The target was a DNA-packaging protein from Bacillota: MLGKIKLDLRIAHGAMDSDIQDNIDACLSDLARVGVVLIENADPLIVKAVKLYCRWQYNFENQADRYMKAYMSLRDALSLCGDYKGED

The starting antibody Fv, its heavy (H:) and light (L:) chains each numbered sequentially, was: VH: EVQLVQSGAEVKKPGSSVKVSCKASGGTFRNSIFSWVRQAPGQGLEWMGGILPRKGKANYAQKFQGRVTITADESTSTAYMELSSLRSEDTAVYYCARRSLRRGSDDYVSWGQGTLVTVSS VL: NFMLTQPHSVSESPGKTVTISCTRSSGKIGYWPVYWYQQRPGSAPTTVIYRDDERPSGVPDRFSGSIDSSSNSASLTISGLKTEDEADYYCQSTNYNQIIMVFGGGTKLTVL

A model of the two together, with the target as the first chain:
Amino acid sequence: MLGKIKLDLRIAHGAMDSDIQDNIDACLSDLARVGVVLIENADPLIVKAVKLYCRWQYNFENQADRYMKAYMSLRDALSLCGDYKGED
Amino acid sequence: EVQLVQSGAEVKKPGSSVKVSCKASGGTFRNSIFSWVRQAPGQGLEWMGGILPRKGKANYAQKFQGRVTITADESTSTAYMELSSLRSEDTAVYYCARRSLRRGSDDYVSWGQGTLVTVSS
Amino acid sequence: NFMLTQPHSVSESPGKTVTISCTRSSGKIGYWPVYWYQQRPGSAPTTVIYRDDERPSGVPDRFSGSIDSSSNSASLTISGLKTEDEADYYCQSTNYNQIIMVFGGGTKLTVL
């Protein structure tokens, strides 16, 4: 996960690894909070959600509001999707 | 109220296998995580693995990978744990535990009564 | 990938208050729920706190849970100690793989 997010943010150095990992964990915690079942972290839509969340947190290309809205929309859609929600 | 009833105590010889059952009543079976946790005499709680029946995928602690098999049977609302190649250090009480993934109150962990497995020659 | 560290034992007199700590070695404690289990000798564990600070029905309100982000720890606090509270107490948490359970080493509470 960390490597994929660093590539997406165009960060090659390791100086931010701890902070990026913390934001990854925050995103995954927020997904679980709304009932998204996180049994496997390699899922493409979970990876996408983490990318959007981290782009929001780091104001990627000065578009933080765009990525915040995209993250929240994807999160809320996942919470209602049968393959990802914790109840039928 | 969720109830977890485990199979009875077993005495096994080294090198054999044991299969412990955990029958759930109340709540949802399919959307609950069923975990297996053992406790050797005088020791703490040790997670062995768990399963979400809806996904069908079991996860195992690295220590037990290759010796433990965890399954779930939705038709009987029963989770199973099988431990192979038993050794004397596998003598323990084996617990099943259940946590619902349903959103709402009271999604805390429920515990079975435990199953004593004794491995001796 | 992480450990939960608890004190091995704590003791206090009846009527007093005790706090049992649970420190997470990596990742932030507040990102994943913390559970507390009570285990009396010869019995199965029972849940006394779930989701950091919530009590199951039937658990007395003298049991409380809290999170301290600055020390990356959770705490179980038992006020108005009774002799029946003498037990082993375990904290437990998880990560993004919600199936896994990581237990603390357990704390033996003695009520003297």

All structures and binding effects here were computed, not measured, and may be mistaken.

The first variant, L:Q98N, was predicted to bind worse than the starting design. In CDR-L3, the glutamine had only grazed target residues A32, V36, V37 and L38, yet with the shorter asparagine the complex could not be modelled reliably. Such faint contacts did not explain the loss, and the starting sequence remained the working design.

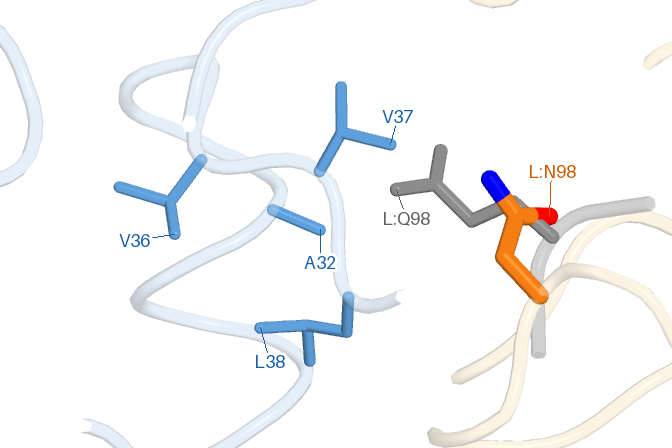
L:Q98N is shown with the old side chain in gray, the new in orange, and target residues A32, V36, V37 and L38 in blue. Here and below, any dashes link polar atoms that lie close in one sampled model; the text follows the consensus of the predictions, so the two can differ.

With L:G30Q, predicted binding improved. Neither residue at this CDR-L1 position kept steady contact with the target. Elsewhere, L:Q98 gained packing against target L38 and a hydrogen bond to its backbone, while L:W32 lost contact with target A32. Replacing a flexible glycine may have acted indirectly, by adjusting the light-chain loops. The substitution was carried forward.

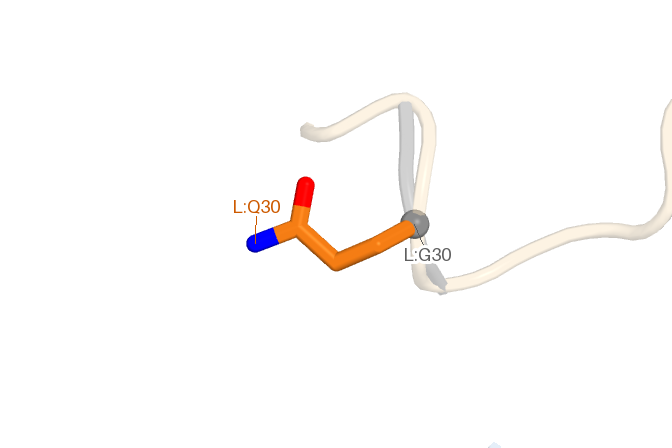
L:G30Q is shown with no target residue near enough to draw.

L:W32F+L:I99W underperformed badly in silico and was dropped. L:W32 had rested against the target's helical L28 and S29, and L:I99 against its loop residue I39. The variant had no dependable binding geometry. Shrinking one hydrophobic side chain or enlarging the other could each have spoiled the fit.

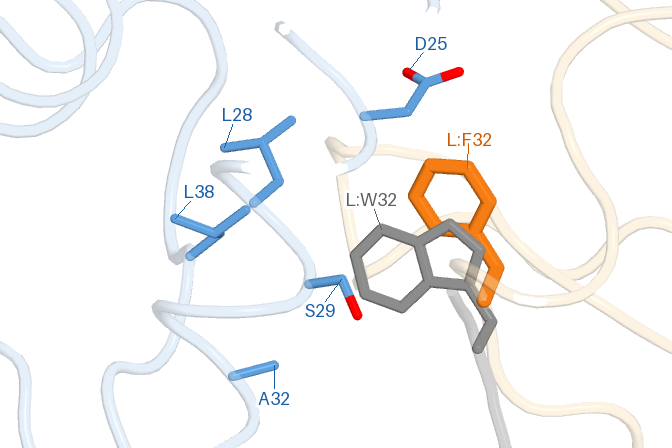
L:W32F is shown beside target D25, L28, S29, A32 and L38.

Predicted affinity increased with H:N31Q+L:Q98V, which became the working design. In CDR-H1, H:N31 had only brushed the target's C-terminal tail, whereas the longer glutamine packed against E87 and hydrogen-bonded to D88 there. H:R30 and H:R54 also gained salt bridges to target D88, and H:R54 a hydrogen bond to the target's E87 backbone. L:V98 gave up the glutamine's side-chain contacts with target L38 but preserved their backbone-to-backbone hydrogen bond. Closer engagement of the acidic tail was a plausible cause, though neither substitution was tested alone.

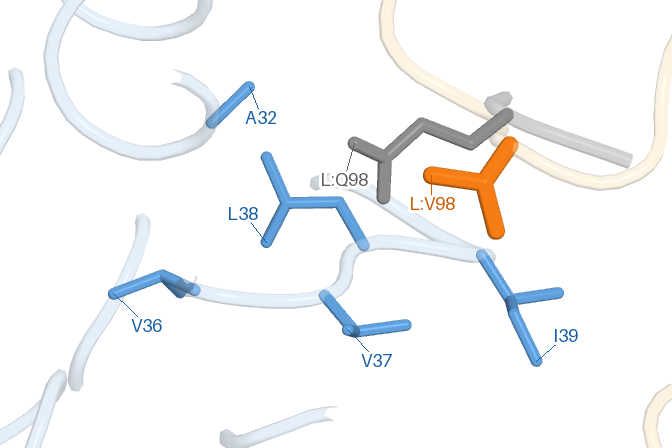
L:Q98V is shown with target A32 and V36 through I39.

H:R30K+H:L52K was predicted to bind far worse and was discarded. H:R30 had formed a salt bridge with target D88, and H:L52, in CDR-H2, had lightly touched target V37. No reliable complex emerged. Lysine might not have reproduced arginine's pairing geometry at the first site, or might have placed a charge against nonpolar surface at the second.

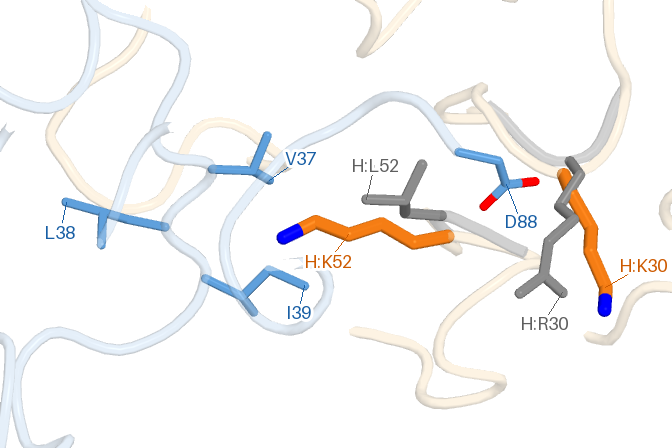
H:R30K+H:L52K is overlaid on the earlier pose, with target V37, L38, I39 and D88.

Predicted binding fell sharply with L:G27A+L:Y31V, and the working design stood. L:Y31 had lain along target D22, D25, A26 and S29, hydrogen-bonding to D22 and, through its own backbone, to S29. L:G27 had scarcely reached target D25. The variant could not be placed with confidence. Valine probably covered less of the helix than an aromatic ring, although losing the glycine may also have strained the loop.

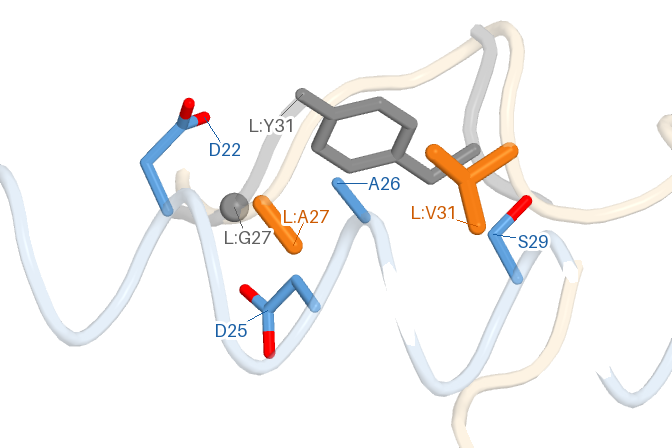
L:G27A+L:Y31V is overlaid on the earlier pose, with target D22, D25, A26 and S29.

The single substitution H:L52W was predicted to diminish binding greatly and was set aside. Leucine had made only marginal contact with target V37, and tryptophan yielded no trustworthy arrangement. The larger ring may have been hard to accommodate in this background, but no contacts were available to show it.

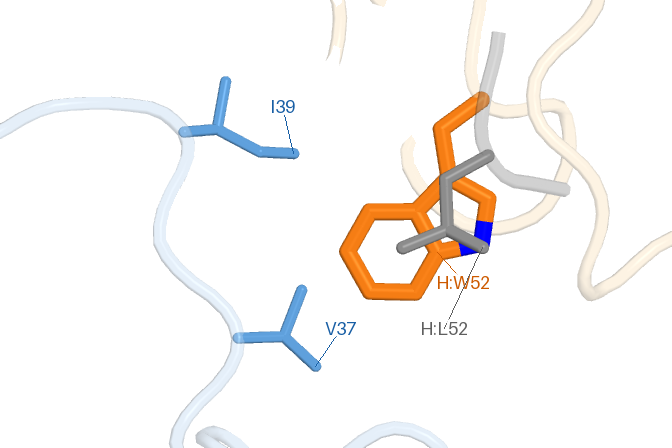
H:L52W is shown near target V37 and I39.

H:Q31R+H:R103Q underperformed the working design in silico and was not kept. H:R31 lay against target E87 and D88 but lacked the glutamine's hydrogen bond. The salt bridges from H:R30 and H:R54 to target D88 disappeared, as did the bond from H:R54 to the target's E87 backbone. In CDR-H3, H:Q103 lost the arginine's hydrogen bond to the backbone of target R33. New packing of L:V98 on target L38 apparently did not compensate. Adding positive charge beside an acidic patch had not guaranteed more ion pairs.

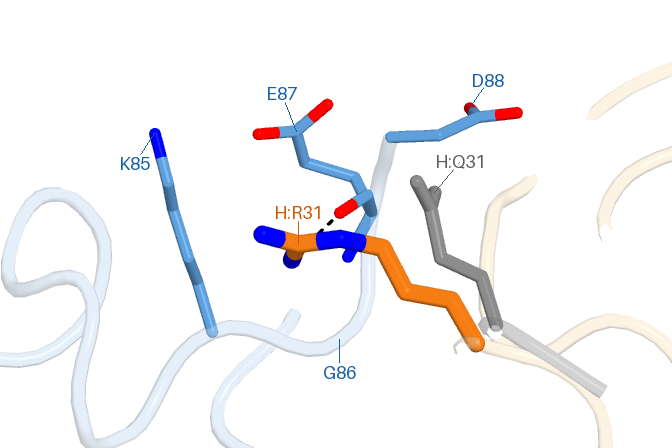
H:Q31R is shown with target K85 through D88.

For H:Q31S+L:W32L, predicted affinity decreased steeply, and the pair was rejected. H:Q31 had engaged target E87 and D88, and L:W32 had covered target L28 and S29. Both replacements were smaller and may have fallen short of these partners, but without a credible model of the complex the cause stayed uncertain.

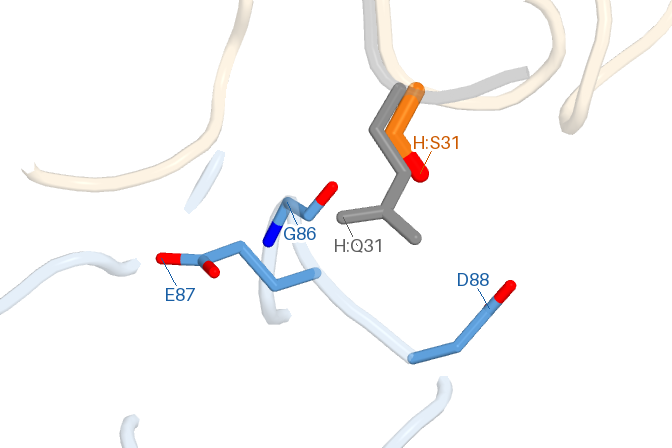
H:Q31S is overlaid on the earlier pose, with target G86, E87 and D88.

L:W32Y was predicted to bind far worse, so tryptophan stayed. Its packing on target L28 and S29 gave way to an unresolved binding mode. This variant isolated the position and suggested that aromatic character alone was insufficient. A need for the broad indole ring would also fit the paired variants containing phenylalanine or leucine here.

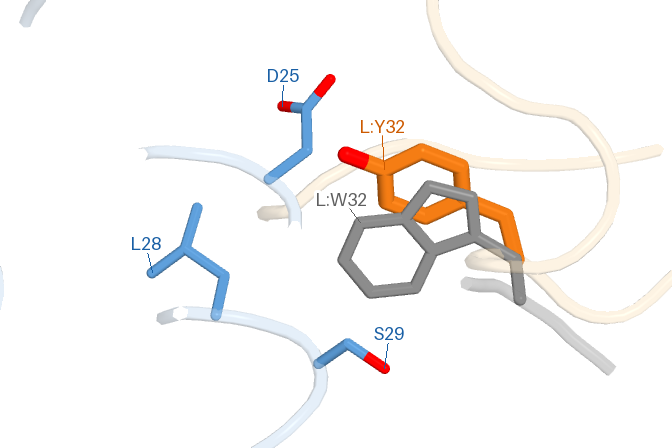
L:W32Y is shown beside target D25, L28 and S29.

Predicted binding was essentially unchanged by L:Y31F. Phenylalanine lost the contacts with target D22 but kept the packing on target D25, A26 and S29 and the backbone hydrogen bond to S29, while L:W32 gained contact with target D25. The ring thus seemed to matter more than its hydroxyl. The working design retained tyrosine.

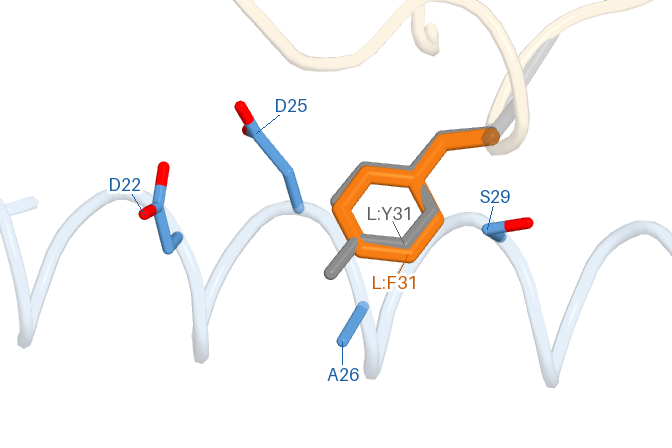
L:Y31F is shown against target D22, D25, A26 and S29.

With H:Q31K+L:N97M, predicted binding was greatly reduced, and neither substitution was adopted. H:Q31 had hydrogen-bonded to target D88, while L:N97 had packed against target I39 and bonded to its backbone. The variant settled into no convincing pose. Methionine lacks asparagine's hydrogen-bonding amide, and lysine may have disturbed the network around the tail, so either could have been responsible.

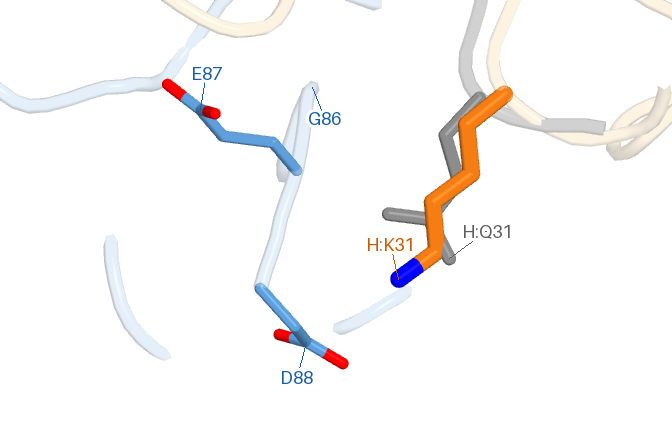
H:Q31K is shown with target G86, E87 and D88.

L:Y31F+L:Y96S was predicted to bind worse, leaving the working design in place. L:F31 still lay along the helix, without the hydrogen bond to target D22. L:Y96 had spanned target L28, L38, E40 and N41, whereas serine packed only on L28 and hydrogen-bonded to N41. Since L:Y31F alone had been about neutral, the smaller surface of L:S96 was the likelier cause.

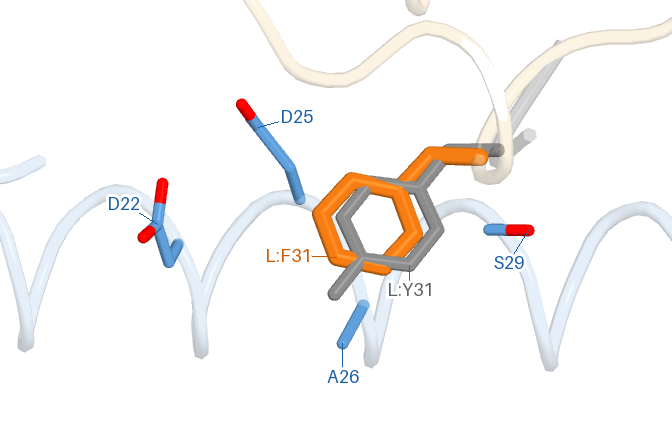
L:Y31F, from the paired variant, is shown with target D22, D25, A26 and S29.

H:L52W+H:R103Y outperformed the working design in silico and replaced it. Where leucine had hardly met the target, H:W52 packed against its V37, I39 and G86. H:Y103 preserved the hydrogen bond to the backbone of target R33 and added packing on neighbouring V34 and G35. These gains apparently outweighed losing the H:Q31 hydrogen bond to target D88, the H:K57 salt bridge to target E40 and the L:Y96 contact with target L38. Because H:L52W alone had fared so poorly, tyrosine may have supported a pose with room for the indole. H:R103Y was never tested by itself.

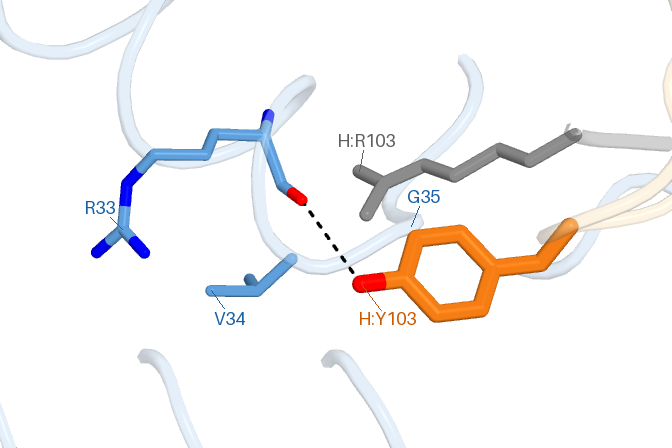
H:R103Y is shown with target R33, V34 and G35, the old binder overlaid on the new pose.

L:G27R+L:K28S was predicted to diminish binding severely and was not retained. L:R27 reached target Q21 and formed a salt bridge with target D25, which glycine had only skimmed. However, L:S28 surrendered the lysine's packing and salt bridge with target D22. The new ion pair may have been a poor exchange for the old, or the loop may have needed its glycine.

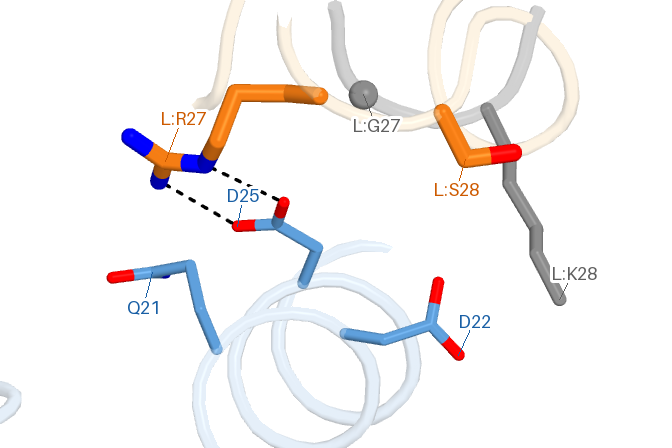
L:G27R+L:K28S is shown with target Q21, D22 and D25.

The best design overall carried H:N31Q+H:L52W+H:R103Y+L:G30Q+L:Q98V, had a confidently modelled interface, and was predicted to bind far better than the start: VH: EVQLVQSGAEVKKPGSSVKVSCKASGGTFRQSIFSWVRQAPGQGLEWMGGIWPRKGKANYAQKFQGRVTITADESTSTAYMELSSLRSEDTAVYYCARRSLRYGSDDYVSWGQGTLVTVSS VL: NFMLTQPHSVSESPGKTVTISCTRSSGKIQYWPVYWYQQRPGSAPTTVIYRDDERPSGVPDRFSGSIDSSSNSASLTISGLKTEDEADYYCQSTNYNVIIMVFGGGTKLTVL

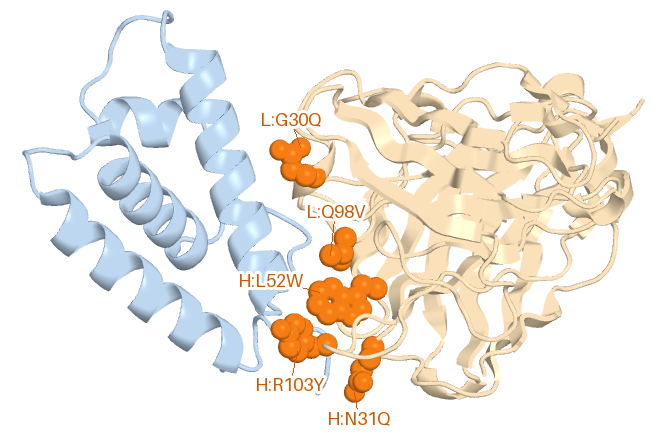
The final complex is shown with the target in pale blue, the binder in pale orange and the substituted side chains as orange spheres.

Taken together, the predictions favored aromatic packing flanked by polar contacts. Along the target helix from D22 to S29, they favored tryptophan at L:32, tyrosine or phenylalanine at L:31, and the pair L:G27 and L:K28, with L:Q30 helping indirectly. Across target R33 to N41, they favored H:W52 together with H:Y103, a large ring at L:96, backbone-directed hydrogen bonds from L:N97 and L:V98, and aliphatic packing by L:I99. At the target's acidic tail, the preferred arrangement placed neutral H:Q31 among the salt-bridging H:R30, H:R54 and H:R102, with H:R54 and H:K55 bonding to the target backbone.

The predictions disfavored smaller residues at L:32, asparagine at L:98, and H:L52W without its partner. Less certainly, because the evidence came from paired substitutions, they also disfavored lysine at H:52, a positive charge at H:31, and loss of the rings at L:31 or L:96.